# Tuning a minibinder against SarZ

The target is the HTH-type transcriptional regulator SarZ, from Bacillota.

Target sequence: MTTNLETMLNYFTQIRRYYANELNKRLKDINLSPNEISILILLSNNHFITTSSQLVVLLGVSKGLISRSIDALVKKELIECKRDSEDKRVVHLYLTDKADEVSKVLQLEIEKINTEILDDIPEERIKIMEETMIDIANAFKSKNDESEFK

Starting minibinder: FDFRKLAYGGTKDSQTMIFIVFKAHEYAERGKITDEKSVNEVADLIVRDAKANGFVFSPEEERAVRRMAKERLRIYLQ

A model of the two together, with the target as the first chain:
Amino acid sequence: MTTNLETMLNYFTQIRRYYANELNKRLKDINLSPNEISILILLSNNHFITTSSQLVVLLGVSKGLISRSIDALVKKELIECKRDSEDKRVVHLYLTDKADEVSKVLQLEIEKINTEILDDIPEERIKIMEETMIDIANAFKSKNDESEFK
Amino acid sequence: FDFRKLAYGGTKDSQTMIFIVFKAHEYAERGKITDEKSVNEVADLIVRDAKANGFVFSPEEERAVRRMAKERLRIYLQ
């Protein structure tokens, strides 16, 4: 059975796929593939994500596709690679200053997409989903609270 | 709660879930996940690693993070 964590991670995957494809379609002039877009947004939002191995695990795509996407982003000067100071076999990925401008464009378009999606969904349904997520978190608290042993 | 940002770690909850996935995989690759005792020990390490990376948890949130970490880590016992 899928756990509540695994169910949430599957939702993340579906949502992320939609946004990457939609951003690629709407922002042709930015010249980024869907996978390149996902990498940029993930790095921008999550300072603890810095390696290609992390991206392979999170995006669930081949190492080859990640490698090609990273190479393309380096050529576009949107990310740079630096070796880890303590373990030279580890290479870290960092957003460049140029990527800050691209990330802002992506974020603005995400907000437009969000507005369009929510226009078709009654606000009451959005509230029910938010309340359901809170109820799920509280259910985990109750079942796994070490102070509430059975 | 911003469901539109969830997939990319745009909220504390989504960042936490992503962090757990990443750290569990790292510890598993290092051979640290061998039995239930190690699951419990590594779950504590993941909570500590999260705090070291700037996450701030209430006591209730910390217990939820530890629970989710154990759940993910147990996948590697099979």

Every structure and outcome here comes from computational prediction, with no laboratory measurement behind it.

## Step 1: F22Y + F55W

Carrying F22Y + F55W, the binder is predicted to bind less readily than the starting design, which remains the current lead. Both original phenylalanines rest against target F48, and binder F22 also meets target Q54. The extra hydroxyl or larger ring may crowd this patch, but the variant has no reliable pose to confirm that.

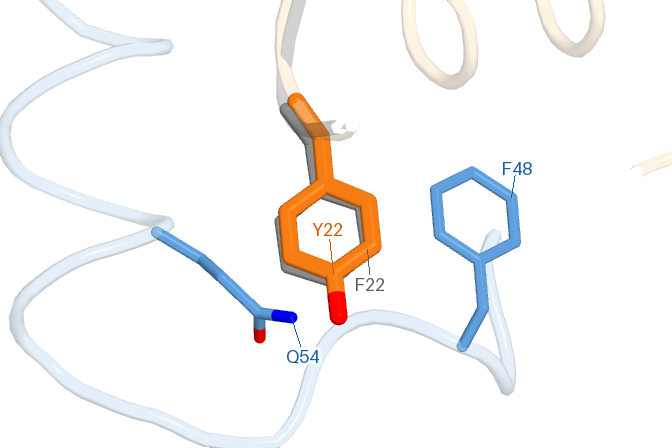
F22Y beside target F48 and Q54, with the old side chain gray, the new one orange and target residues blue. In every panel, a dashed line is a polar contact in that particular model; the text counts only contacts that most of the models share.

## Step 2: S14L + F55M

Under S14L + F55M, predicted binding is worse. The lead's small S14 sits against target F12, and its F55 against target F48. Leucine adds bulk and methionine gives up an aromatic ring. Either could hurt, though the variant's placement is too uncertain to say which.

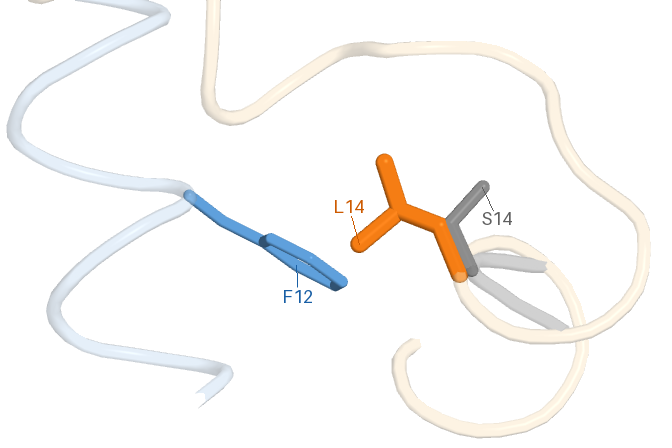
S14L near target F12, overlaid on the earlier design's pose.

## Step 3: F3L + A7G

Modelled binding after F3L + A7G is worse than the current lead's. In the lead's first helix, F3 touches target M129, while A7 nestles against target F12 and I15. Glycine removes a methyl group and tends to loosen helices, a plausible cause, but the mutations come together and yield no dependable pose.

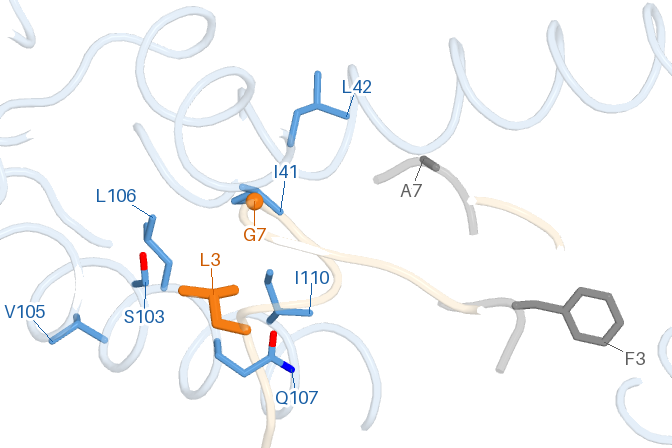
F3L + A7G overlaid on the earlier pose, with target residues including I41, L42, Q107 and I110.

## Step 4: R63V + E71Q

With R63V + E71Q, the binder is expected to hold about as tightly, so the lead stands. In its fourth helix, R63 has no consistent partner and E71 lies against target T3 and L5. Neither charge seems essential, although the variant's own contacts are uncertain.

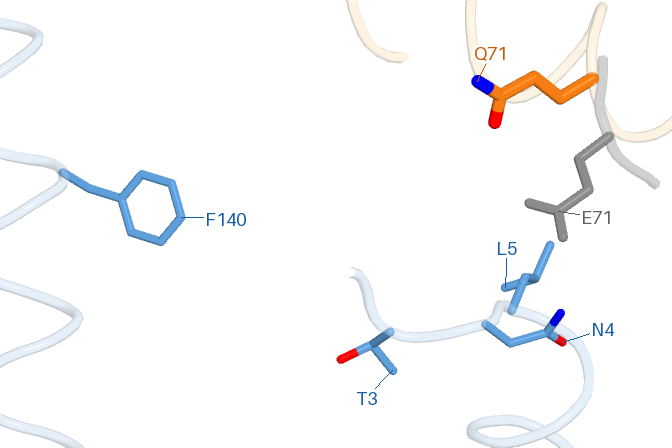
E71Q with target T3, N4, L5 and F140.

## Step 5: R67K

Relative to the current lead, R67K is predicted to bind about the same and is not kept. Binder R67 hydrogen-bonds to target N144, whereas lysine retains the charge but only grazes that residue. The bond apparently contributes little.

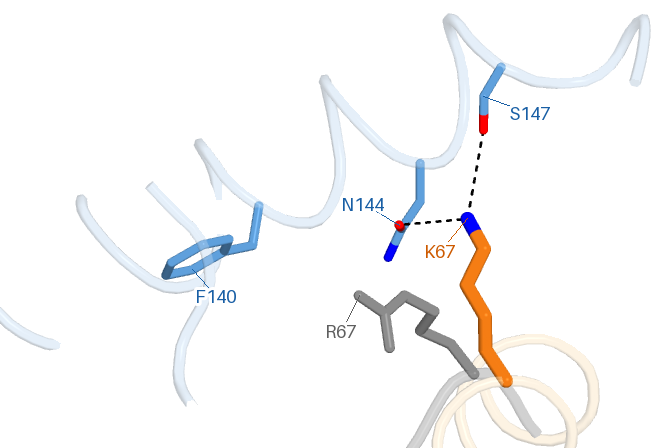
R67K with target F140, N144 and S147.

## Step 6: F3L + R4A

By prediction, F3L + R4A should raise affinity greatly, and this variant becomes the current lead. Where binder F3 touched target M129, L3 settles against target I15 and Y19. Binder R4 only brushed target Y19 and N114, but A4 fits against target Y19 and I110.

Smaller nonpolar side chains may let the first helix sit more snugly on this hydrophobic surface. Neither mutation can take sole credit, and F3L also appeared in the unfavorable step 3, so the accompanying change matters.

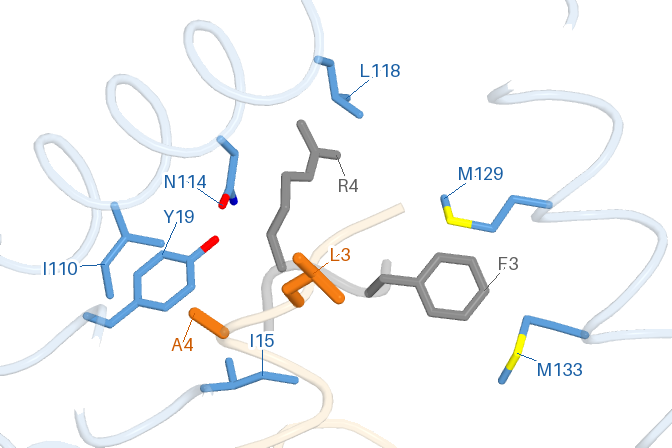
F3L + R4A among target residues including I15, Y19, I110 and M129.

## Step 7: Y8Q

Given Y8Q, the binder is predicted to engage the target far less readily. Binder Y8 lies among target R16, S38, I41 and L42, hydrogen-bonding to that serine and the arginine's backbone. Its own backbone bonds to target N45 and N46. Glutamine probably cannot match the ring's packing and reach, and no trustworthy pose emerges.

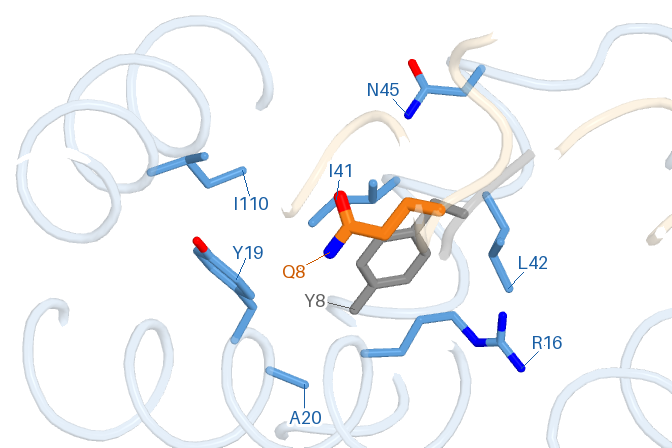
Y8Q with target residues including R16, I41, L42 and N45.

## Step 8: F1W + M17Q

Under F1W + M17Q, computed binding is far worse. Binder W1 keeps phenylalanine's contacts with target M129 and E130 and adds target M133. Binder M17 pressed against target L5 and F12, but Q17 merely skims target M8 and F12, and binder S14 loses its contact with the latter. Putting a polar amide on this greasy patch is the likelier cause, though it is not tested alone.

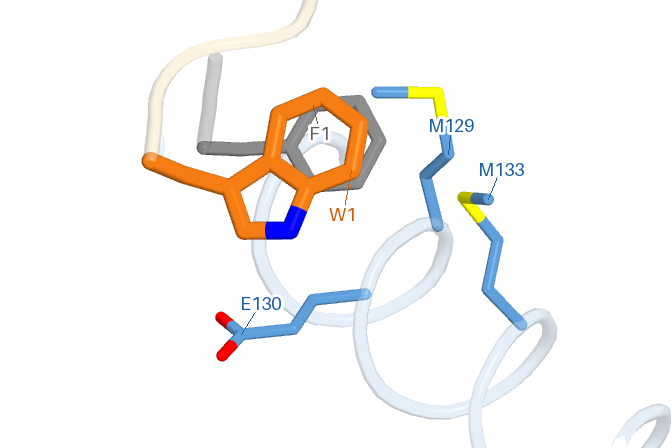
F1W with target M129, E130 and M133.

## Step 9: E71I

Predicted binding after E71I is on par with the current lead's, and the mutation is dropped. Isoleucine gives up glutamate's hydrogen bond to target T3, keeps target L5 and reaches target F140. Elsewhere, binder N53 and R67 gain packing on target F48 and F140 respectively, while binder S14 and M17 lose target F12. These changes may cancel out.

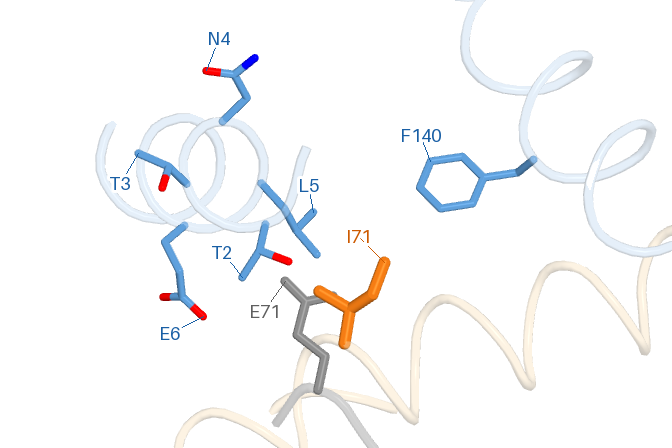
E71I with target residues including T3, L5, E6 and F140.

## Step 10: R63A

With R63A, the modelled binder appears to hold about as tightly, leaving the lead unchanged. Binder R63 scarcely reaches target D145, and alanine finds no lasting partner. Binder M17 picks up target F140 and binder R67 bonds to the backbone of target A139, without evident benefit. As in step 4, position 63 looks peripheral.

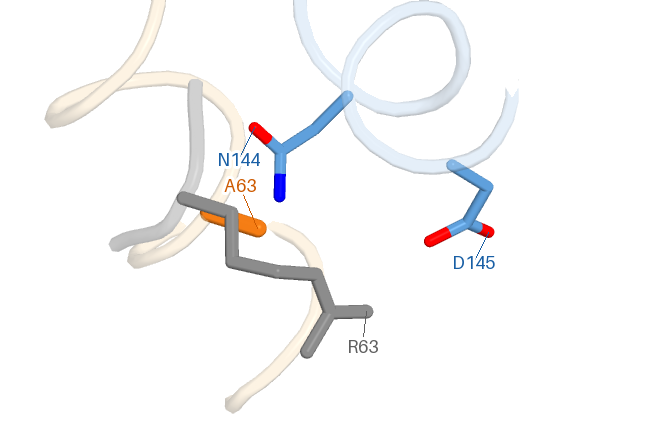
R63A near target N144 and D145.

## Step 11: Y8D

Relative to the current lead, Y8D is expected to bind far worse. Aspartate is probably too short to reproduce tyrosine's hydrogen bonds to target S38 and the R16 backbone, and its charge is ill suited to target I41 and L42. Like Y8Q, it removes the ring and cannot be placed reliably.

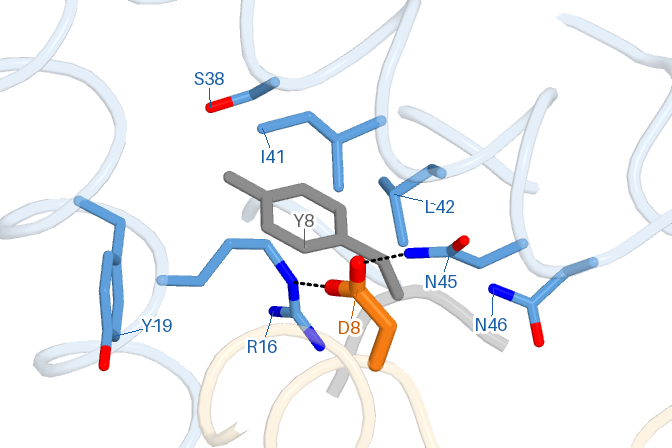
Y8D with target residues including R16, S38, I41 and L42.

## Step 12: L6E + A7K

In the computed model, L6E + A7K should lower affinity sharply. Binder L6 and A7 both cover target F12, and the alanine also meets target I15. No clear pose results, but burying charged side chains against this nonpolar surface would likely be costly, since they must shed water.

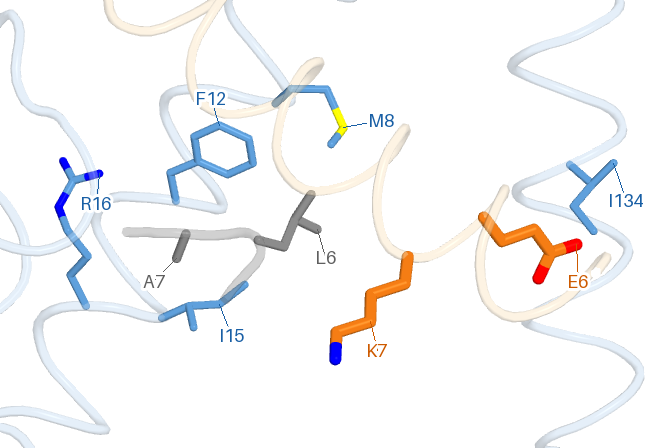
L6E + A7K overlaid on the earlier pose, with target residues including F12, I15 and R16.

## Step 13: I18Y + I75R

Carrying I18Y + I75R, the binder is predicted to bind more readily and becomes the current lead. In the second helix, binder Y18 retains isoleucine's contacts with target F48 and L58, extends to target L9, F12 and L42, and hydrogen-bonds to target R16. In the fourth, binder I75 simply leaned on target E6, while R75 adds a salt bridge to it.

The ring seems to fill spare hydrophobic space, and the arginine complements a negative charge. How the gain divides between them is unknown.

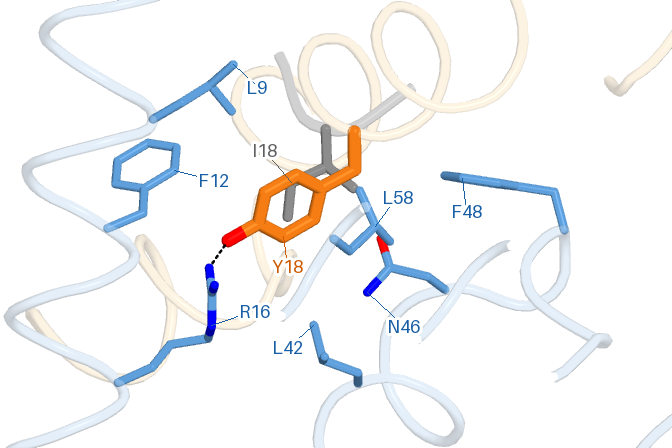
I18Y among target residues including L9, F12, R16, F48 and L58.

## Step 14: Y18R + E71I

Under Y18R + E71I, predicted binding is far worse, with no convincing pose. Isoleucine cannot make binder E71's hydrogen bonds to the backbone of target L5 and E6, but it was tolerated on the previous lead. Suspicion therefore falls on Y18R, which would put a positive charge in a mostly hydrophobic pocket beside target R16.

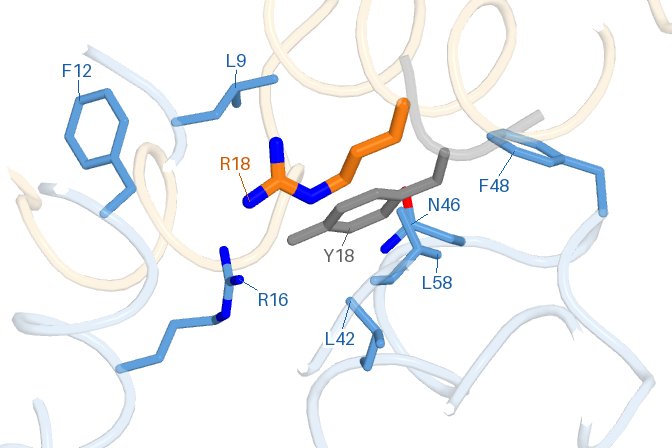
Y18R with target residues including F12, R16, L42 and F48.

## Step 15: D2I + S14E

Modelled binding after D2I + S14E falls far below the current lead's. Binder D2 hydrogen-bonds to target N114, which an isoleucine side chain cannot do, and binder S14 adjoins target F12. Together with step 2, this hints at limited room at position 14, but both variants carry another mutation and lack a reliable pose.

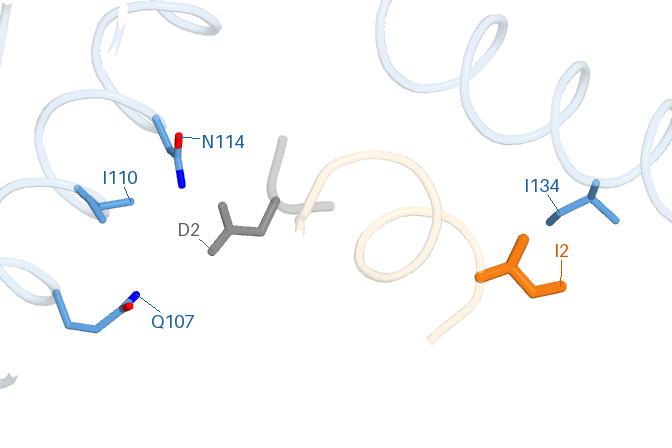
D2I overlaid on the earlier pose, with target Q107, I110, N114 and I134.

## Step 16: Y8Q + F55W

With Y8Q + F55W, the binder is expected to hold far less tightly, and its placement is uncertain. It again loses the tyrosine lodged among target R16, S38, I41 and L42. That alone was very damaging in step 7, so we learn little about swapping binder F55 for tryptophan beside target F48.

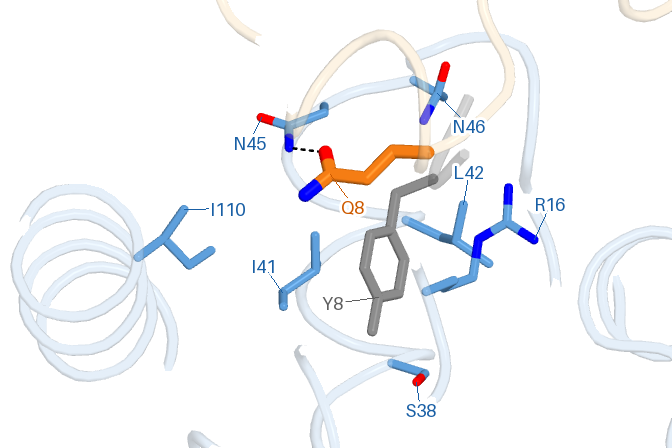
Y8Q with target residues including R16, S38, N45 and N46.

## Step 17: M17W + H25F

Relative to the current lead, M17W + H25F is predicted to bind far worse. Binder position 17 still meets target L5, M8 and F12, and position 25 still meets target V57, so the contacts do not explain the drop. Tryptophan's rigid bulk may fit poorly where flexible methionine sat.

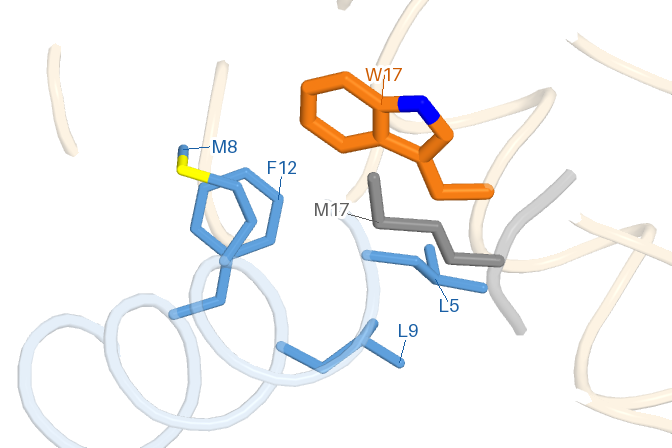
M17W with target L5, M8, L9 and F12.

## Step 18: F22I

By computation, F22I should raise affinity, and it joins the current lead. Binder I22 keeps phenylalanine's contacts with target F48 and Q54 and adds target I49 and L58. Nearby, binder E26 gains a hydrogen bond to target Q54, while binder Q15 slips off target F48. A compact, branched side chain seems to fit here better than a ring, consistent with step 1.

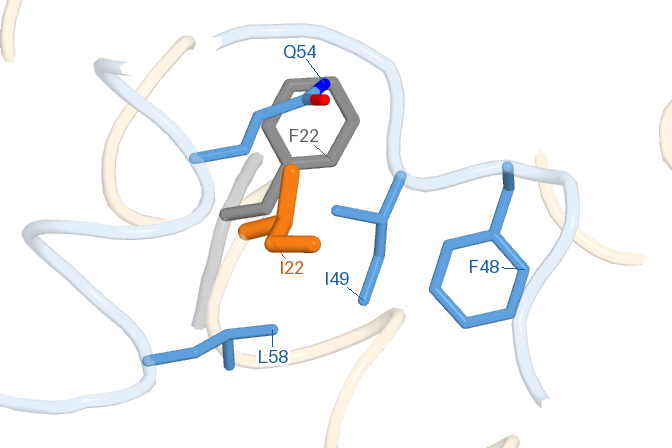
F22I with target F48, I49, Q54 and L58.

## Step 19: E71S

Given E71S, the binder is predicted to bind much as before, so the lead stays. Binder E71 touches target N4 and L5 and bonds to the backbone of target L5 and E6, but sits near the latter's negative charge. Serine makes no steady contact, while binder R67 and R72 gain packing on target N144 and E6 respectively. Relief from repulsion may help offset the lost bonds.

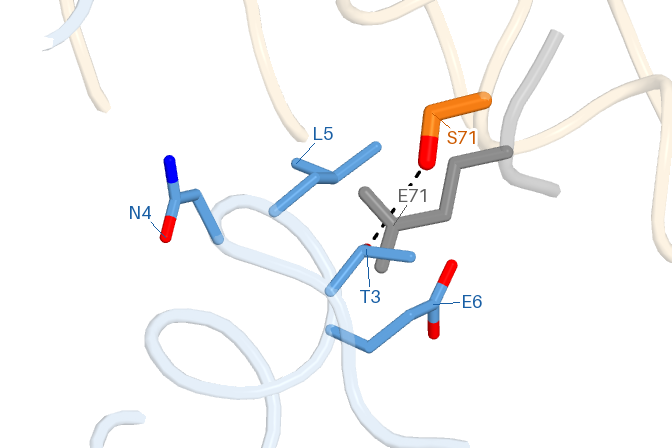
E71S with target T3, N4, L5 and E6.

## The final design: F3L + R4A + I18Y + F22I + I75R

The best design overall is the lead from step 18. It has a confidently modelled interface and is predicted to bind far better than the start.

Final sequence: FDLAKLAYGGTKDSQTMYFIVIKAHEYAERGKITDEKSVNEVADLIVRDAKANGFVFSPEEERAVRRMAKERLRRYLQ

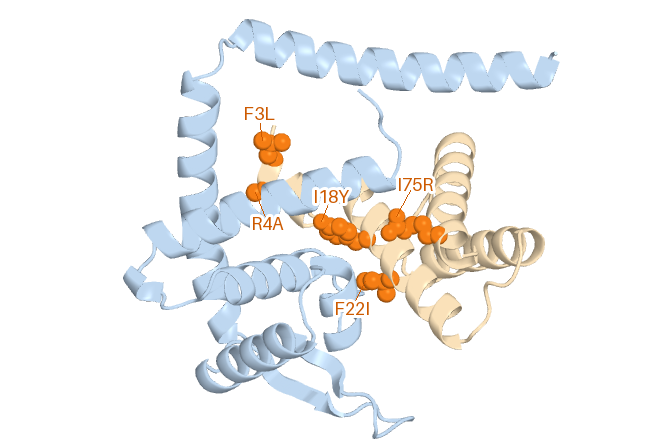
The whole final complex, with the target pale blue, the binder pale orange and side chains that differ from the start as orange spheres.

## What SarZ wants from a binder

The predictions favor tyrosines at binder positions 8 and 18, each combining broad packing with hydrogen bonding around target R16. The evidence is clearest at position 8, where glutamine or aspartate alone is very costly.

They also favor well-fitted nonpolar side chains. Binder L3 and A4 suit the surface around target Y19, while binder L6, A7 and M17, along with the small S14, surround target F12. Near target F48, isoleucine beats phenylalanine at binder position 22, and no variant replacing binder F55 fares well. At the edges, the preferred design pairs binder R72 and R75 with target E6, and binder D2 with target N114. Binder positions 63, 67 and 71 appear tolerant.

The predictions argue against charged or amide side chains in the hydrophobic core, and against extra bulk at binder positions 14, 17 and 55, though these warnings rest largely on paired mutations.